# Tuning a minibinder against EsxK

EsxK is a small ESAT-6-like protein from the Mycobacteriaceae. The site studied here runs along its helices, where methionines, phenylalanines and other nonpolar residues form a long strip bordered by polar and charged side chains.

Target sequence: MASRFMTDPHAMRDMAGRFEVHAQTVEDEARRMWASAQNISGAGWSGMAEATSLDTMAQMNQAFRNIVNMLHGVRDGLVRDANNYEQQEQASQQILSS

Starting minibinder, 84 residues long: MSWKDFFKFLIRVQIRLLESGEADLEIVAIFLKAMVKEFEEHKKLGLLTEDDKEYVKEAKKVVDKIDDMDKEEALERLKKLVAQ

The predicted pose of the binder on its target:
């Protein structure tokens, strides 16, 4: 973890947003790949439903969703860290201003 | 499509996003670590061929060291990995 993020909740939240955009971008690329594979087969998605690889395609889709869920966990941790830092900053400011 | 081909596809997407500047290396590194973790789970479940397992092993070696790389080195290693 780069030190530039340890004390700046705005940077933590920005990084969390960039993880979400990254996950969405990769998902869009994967959807295009699956659509292209169906068109190359000449059977479309109904032909894929007949293939022995249907279970494999479902497993790959699930593996991809698991990867995205791990990225969401990183995003949520960054948001939580940002919130914790703000609470500590507010407590410190209250002490100094009393 | 093999699990190795799917793994390569995901890595190729990361290469494009890193080269274009749409993602920085920190984000790409975290995605790749999650990917390796997920594919190692599939290996434990017996879902991978021997060729797939060997590829995951090679990819893991690169990803384990990625935090010590700059962008140029990371791109070089990832491009070599997808050429296999």
């Amino acid at each position: 973890m780069a030190s530039r993020f340890m004390t700046d909740p705005h940077a933590m939240r920005d990084m969390a947003g960039r993880f979400e955009v990254h996950a969405q971008t990769v998902e869009d690329e994967a959807r295009r790949m699956w659509a292209s594979a169906q068109n190359i087969s000449g059977a479309g998605w109904s032909g894929m439903a007949e293939a022995t690889s249907l279970d494999t395609m479902a497993q790959m889709n699930q593996a991809f969703r698991n990867i995205v869920n791990m990225l969401h966990g990183v995003r949520d941790g960054l948001v939580r860290d940002a919130n914790n830092y703000e609470q500590q900053e507010q407590a410190s400011q209250q002490i100094l201003s009393s | 499509m093999s699990w190795k081909d799917f793994f390569k596809f995901l890595i190729r997407v990361q290469i494009r996003l890193l080269e274009s500047g749409e993602a920085d290396l920190e984000i790409v590194a975290i995605f790749l670590k999650a990917m390796v973790k997920e594919f190692e789970e599939h290996k434990k479940l017996g879902l991978l061929t021997e060729d797939d397992k060997e590829y995951v092993k090679e990819a893991k070696k690169v990803v384990d060291k990625i935090d010590d790389m700059d962008k140029e080195e990371a791109l070089e290693r990832l491009k070599k990995l997808v050429a296999q």

All structures and outcomes here were computed, and none was measured in an experiment. Each round made one or two substitutions in the parent, meaning the best binder up to that point.

In the starting model, the binder's first two helices lay against the target, with Trp3, Phe6, Phe9, Ile27 and Phe31 supplying much of the packing.

## Round 1: Asp51→Glu

According to the prediction, Asp51→Glu made the binder no better or worse at holding EsxK. Neither acidic side chain kept contact with the target from this spot in the third helix, so the extra length probably had nothing to act on. The parent was kept.

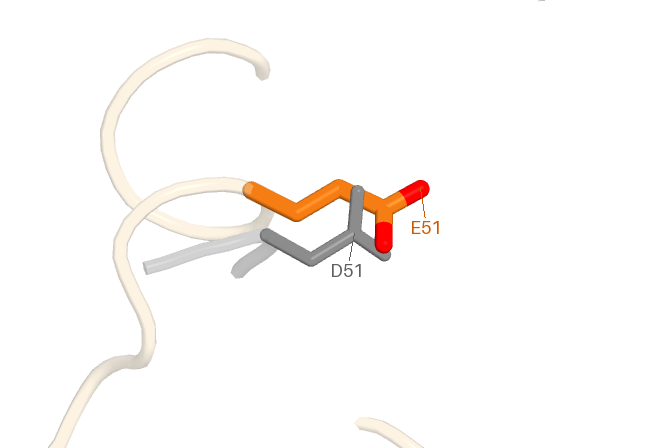
Asp51→Glu, with the old side chain in gray and the new in orange; target residues, blue in other close-ups, are too distant to appear. Dashes in these pictures mark polar contacts in a single prediction; a bond that most other predictions lack is treated as absent in the text.

## Round 2: Leu47→Lys

Next came Leu47→Lys, which neither raised nor lowered the predicted affinity. The leucine, in a binder loop, had no lasting contact with EsxK, and the lysine only grazed target Gln59. The substitution was not carried forward.

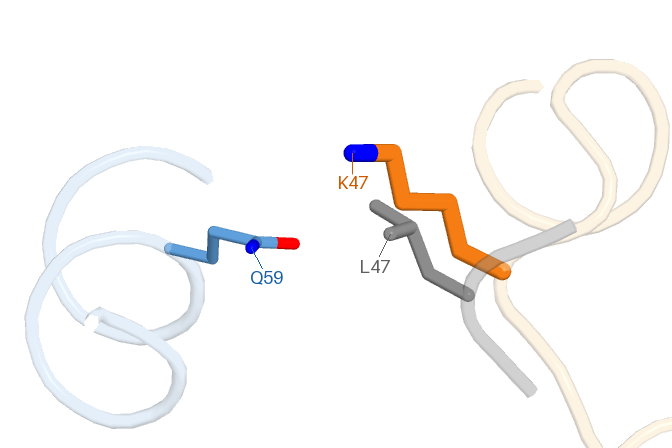
Leu47→Lys beside target Gln59.

## Round 3: Ala34→Leu and Leu47→Arg

With Ala34→Leu and Leu47→Arg, the modelled binder appeared to bind more tightly. In the second helix, alanine had reached only target Met70, whereas leucine also reached Leu71, covering more nonpolar surface. In the loop, arginine settled against target Gln59. Either change could explain the gain, and both entered the new parent.

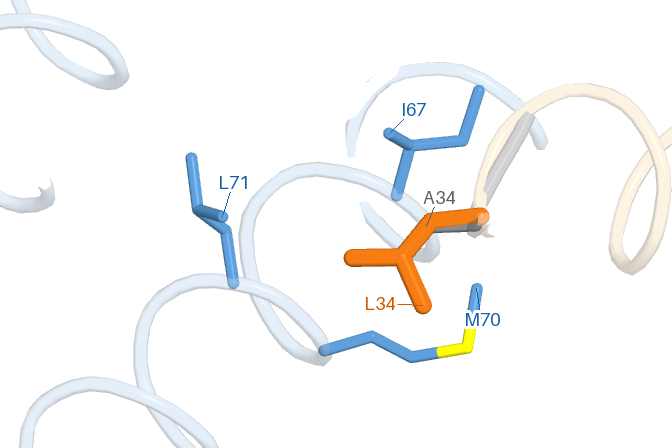
Ala34→Leu with target Ile67, Met70 and Leu71.

## Round 4: Phe6→Asp and Lys37→Trp

Owing to Phe6→Asp and Lys37→Trp, the predicted complex weakened sharply. Phe6, in the binder's first helix, had nestled against target Met33, Trp34 and Met60; the aspartate lay against Ile67 instead, in a shifted pose. In the second helix, tryptophan lost the lysine's contact with target Met70.

Replacing a ring with a charge at a greasy patch was a plausible cause, though the two effects were not separated. Both substitutions were dropped.

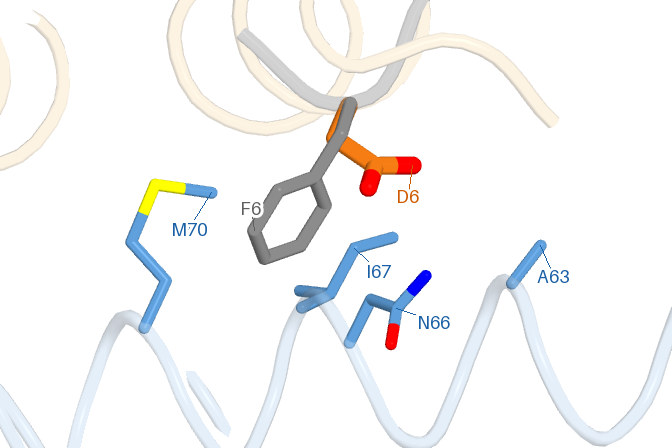
Phe6→Asp, with the old binder laid onto the new pose, near target Ala63, Asn66, Ile67 and Met70.

## Round 5: Met35→Ser

For Met35→Ser, the computed binding outlook was positive, and this design became the parent. Methionine in the second helix had rested on target Ile67, which serine only brushed. Elsewhere, binder Glu26 gained contact with target Met1, while binder Phe31 lost target Leu71. These contacts did not clearly explain the improvement.

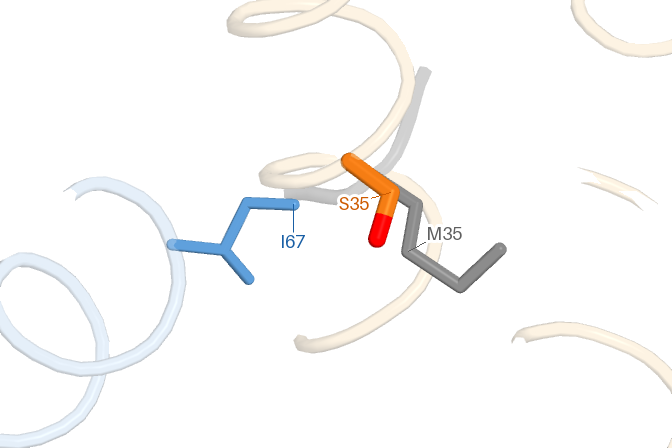
Met35→Ser beside target Ile67.

## Round 6: Trp3→Tyr and Phe6→Ser

The prediction was that Trp3→Tyr and Phe6→Ser made the binder far worse at holding EsxK. Tyrosine gave up the tryptophan's contacts with target Gln59, Met60 and Ala63. Serine left the patch formed by target Met33, Trp34, Met60 and Phe64, and the binder shifted.

Both designs lacking Phe6 had now moved, suggesting that its ring anchored the first helix, although it was never changed alone. The parent stayed.

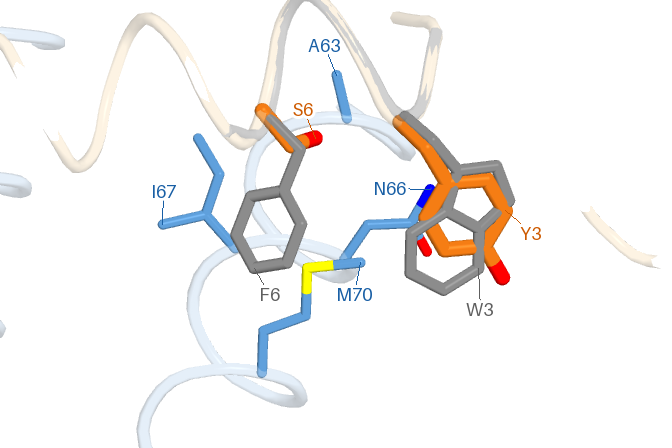
Phe6→Ser and Trp3→Tyr, with the old binder laid onto the new pose, near target Ala63, Asn66, Ile67 and Met70.

## Round 7: Glu38→His

Relative to the parent, Glu38→His greatly lowered the predicted affinity. Like glutamate, histidine at this second-helix position touched target Ala63, Asn66 and Ile67 and hydrogen-bonded to Asn66. It also reached target Met70, which binder Lys37 let go, and binder Glu26 lost target Met1. Such modest changes hardly accounted for so large a drop. Glutamate was retained.

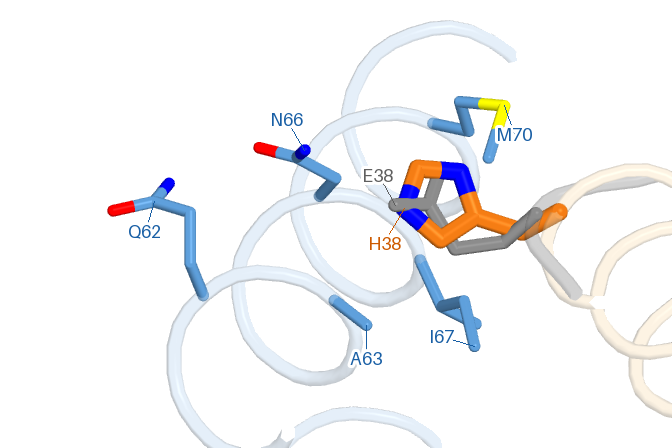
Glu38→His with target Gln62, Ala63, Asn66, Ile67 and Met70.

## Round 8: Phe31→Ile and Glu38→Tyr

With Phe31→Ile and Glu38→Tyr, the binder was predicted to bind far less tightly. In the parent's second helix, Phe31 had bridged target His22, Val26 and Ile67. The variant could not be placed reliably on EsxK, so its contacts were unknown. Lost packing at position 31 or crowding at 38 might have been responsible, and neither change was kept.

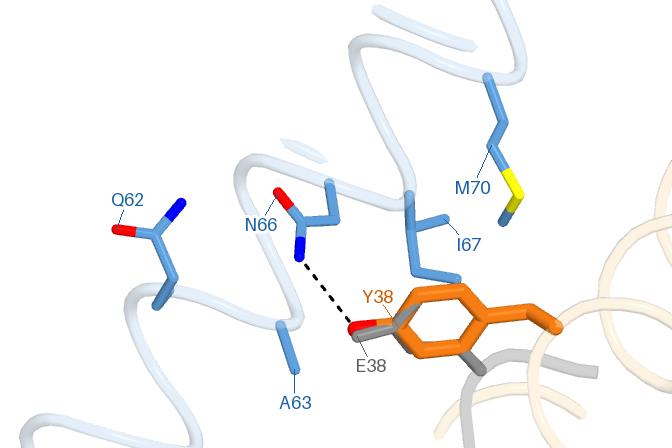
Glu38→Tyr with target Gln62, Ala63, Asn66, Ile67 and Met70.

## Round 9: Ser2→Asn

After Ser2→Asn, the modelled complex held together about as before. Both small polar residues merely skimmed target Met60 from the binder's opening loop, so little seemed to be at stake. Serine stayed.

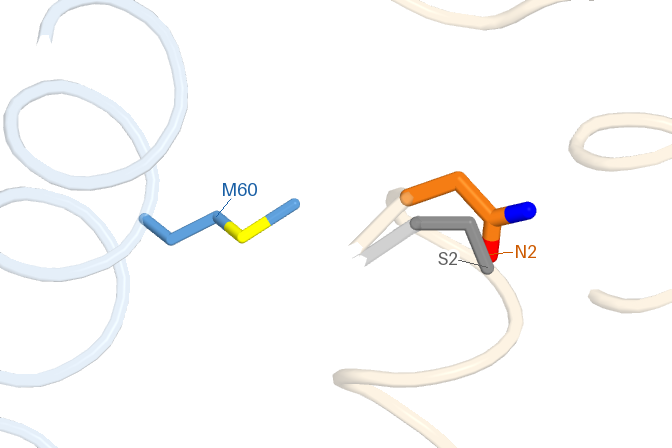
Ser2→Asn beside target Met60.

## Round 10: Arg16→His

The predicted binding outlook for Arg16→His was negative. Arginine in the first helix had formed a salt bridge with target Glu29, which the shorter, mostly uncharged histidine scarcely reached. Losing that charge pair probably caused the decline, and arginine was kept.

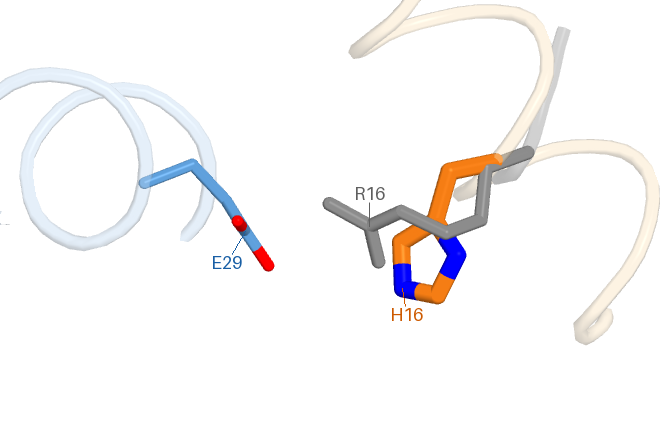
Arg16→His beside target Glu29.

## Round 11: Leu34→Ile

According to the prediction, Leu34→Ile left the binder's hold about the same. Isoleucine kept target Met70 and Leu71 and added Ile67, while binder Lys37 lost Met70. This nonpolar patch apparently accepted either shape, and the parent was unchanged.

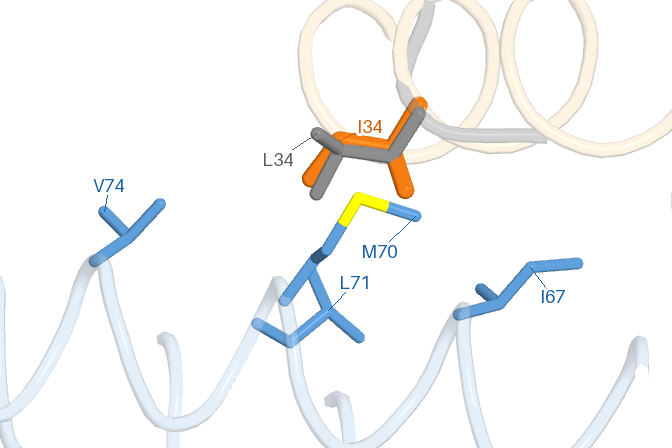
Leu34→Ile with target Ile67, Met70, Leu71 and Val74.

## Round 12: Glu26→Phe

Then came Glu26→Phe, which raised the predicted affinity above the parent's. Early in the second helix, glutamate had leaned on target Met1 and hydrogen-bonded to its backbone. Phenylalanine instead lay against target Met15 and Phe19, whose nonpolar side chains plausibly suited a ring. This design became the parent.

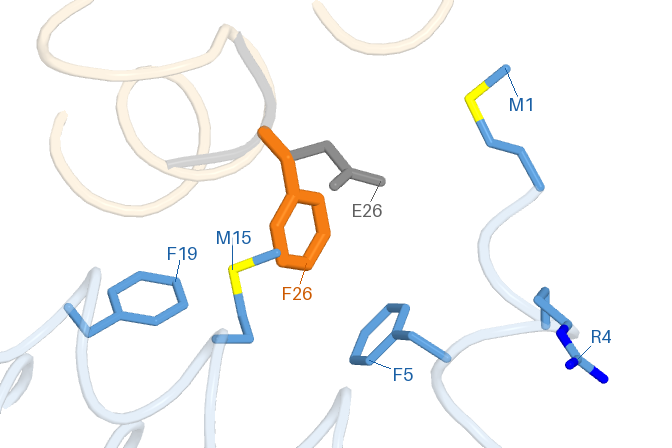
Glu26→Phe with target Met1, Arg4, Phe5, Met15 and Phe19.

## Round 13: Trp3→Leu

With Trp3→Leu, the modelled binder appeared to bind less tightly. Leucine still met target Gln59 and Met60 but no longer reached Ala63. It may have fitted this surface less well than the broad tryptophan ring, which was retained.

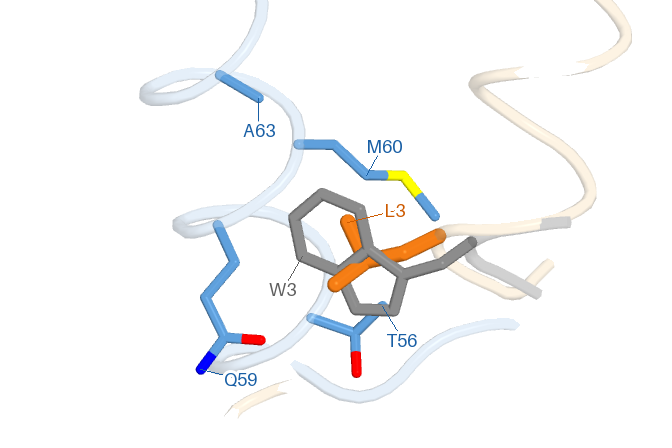
Trp3→Leu with target Thr56, Gln59, Met60 and Ala63.

## Round 14: Ala23→Gly and Glu38→Ala

Owing to Ala23→Gly and Glu38→Ala, the predicted complex weakened. Glycine removed a faint contact with target His22 and may have loosened its loop. Alanine at 38 kept target Ile67 but lost Ala63 and Asn66, including the hydrogen bond. Either substitution could have mattered, and both were discarded.

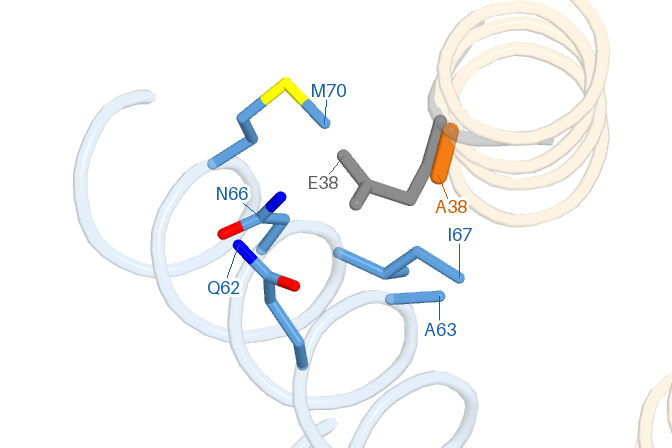
Glu38→Ala with target Gln62, Ala63, Asn66, Ile67 and Met70.

## Round 15: Trp3→Met and Glu38→Val

For Trp3→Met with Glu38→Val, the computed binding outlook was neutral, so the parent stayed. Methionine, like leucine before it, missed target Ala63, so losing that contact was not always costly. Valine preserved the glutamate's packing without its hydrogen bond to target Asn66. New hydrogen bonds, from binder His42 to target Asn66 and between the backbones of binder Met1 and target Ala51, may have compensated.

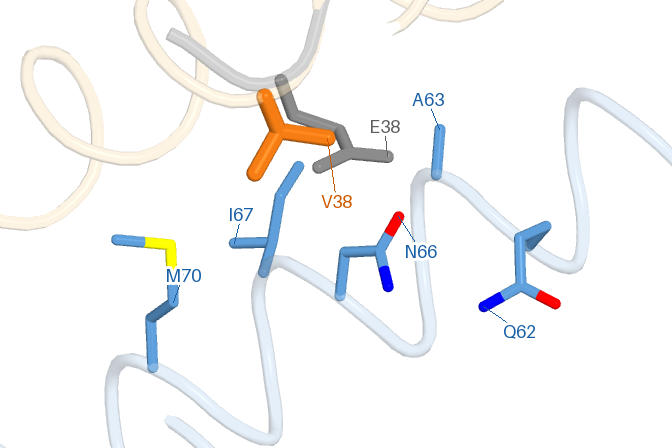
Glu38→Val with target Gln62, Ala63, Asn66, Ile67 and Met70.

## Round 16: Ser2→Met and Gln14→Ala

In the prediction, Ser2→Met and Gln14→Ala made the binder much worse at holding EsxK. Methionine only grazed target Met60, as serine had. Alanine erased the first-helix glutamine's hydrogen bond to target His22, and binder Phe6 and Phe9 changed some of their partners. The lost bond seemed the likelier cause, but it was not tested alone. Neither substitution was kept.

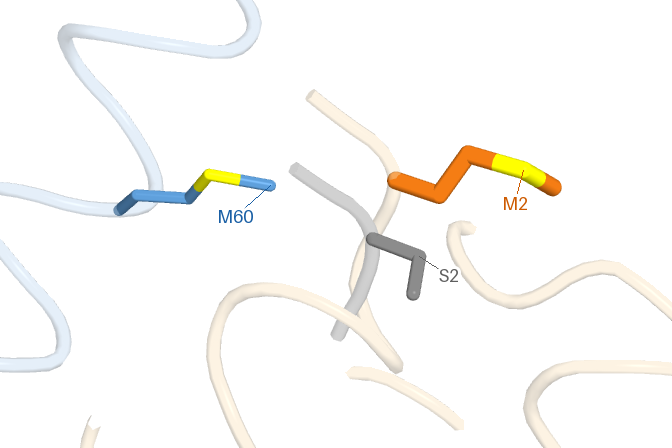
Ser2→Met beside target Met60.

## Round 17: Phe26→Tyr

Compared with the parent, Phe26→Tyr neither raised nor lowered the expected affinity. Both rings sat against target Met15 and Phe19, and the added hydroxyl apparently contributed little. Phenylalanine stayed.

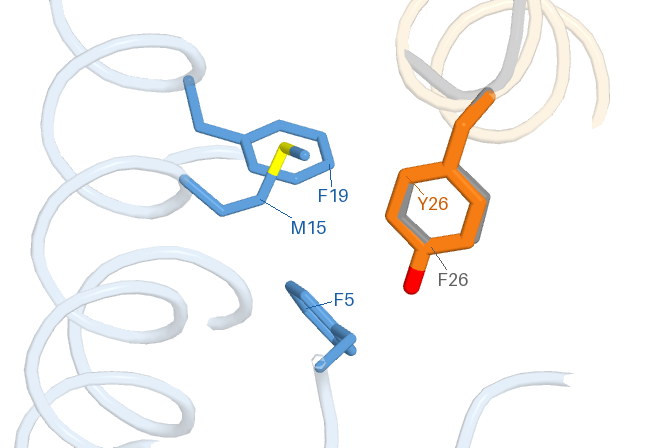
Phe26→Tyr with target Phe5, Met15 and Phe19.

## Round 18: Phe26→Glu and Ile30→Val

With Phe26→Glu and Ile30→Val, the modelled binder appeared to bind about as tightly. Glutamate lost target Phe19 and only brushed Met15, while valine, one helical turn along, kept the isoleucine's contact with Phe19.

Given round 12, the contacts did not explain this result. Valine may have offset the loss, or the ring's advantage may have depended on its neighbors. The parent was kept.

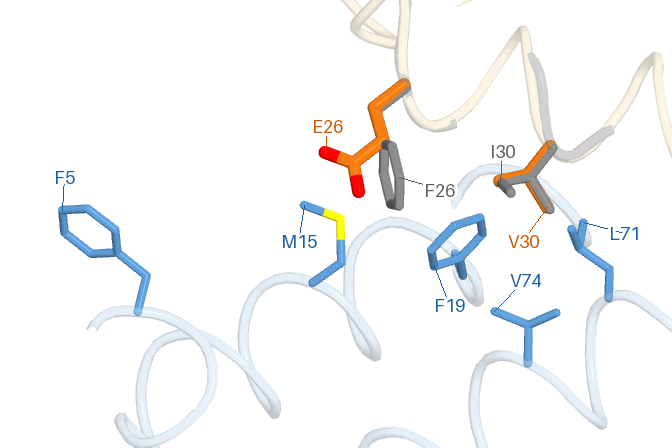
Phe26→Glu and Ile30→Val with target Phe5, Met15, Phe19, Leu71 and Val74.

## The final design

The best design came from round 12 and carried Glu26→Phe, Ala34→Leu, Met35→Ser and Leu47→Arg. It was predicted to bind far better than the starting design, and its interface was modelled with confidence.

Final sequence: MSWKDFFKFLIRVQIRLLESGEADLFIVAIFLKLSVKEFEEHKKLGRLTEDDKEYVKEAKKVVDKIDDMDKEEALERLKKLVAQ

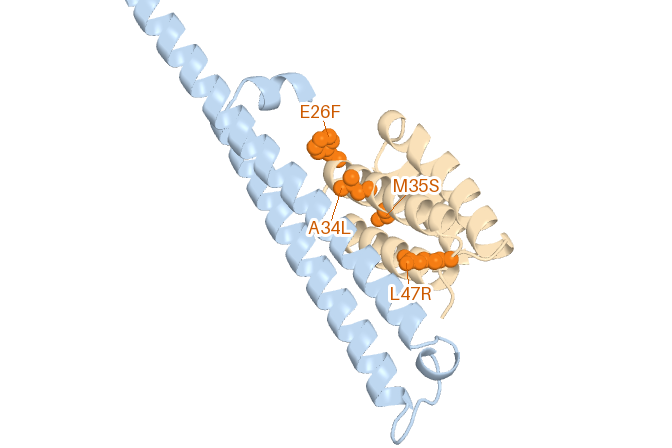
The final complex, with EsxK in pale blue, the binder in pale orange and the side chains that differ from the start as orange spheres.

## What EsxK wants from a binder

The predictions favored large nonpolar side chains along the target's helices: binder Trp3 against target Met60 and Ala63, Phe6 against Met33 and Met60, and Phe31 against His22, Val26 and Ile67. The evidence for Phe6 and Phe31 came only from paired substitutions. Leucine or isoleucine at binder position 34 suited target Met70 and Leu71. Phenylalanine or tyrosine at 26 suited target Met15 and Phe19, although glutamate did as well alongside binder Val30.

Among polar residues, the models favored binder Arg16 paired with target Glu29, and probably binder Gln14 bonded to target His22. Serine was preferred to methionine at binder position 35, and Arg47 may have helped by reaching target Gln59. Binder position 38 accepted glutamate, or valine alongside Met3.

The changes to avoid were histidine at binder position 16 or 38 and leucine at 3. Paired substitutions also argued against a small polar residue at 6, trimming Gln14 or Phe31, and alanine or tyrosine at 38.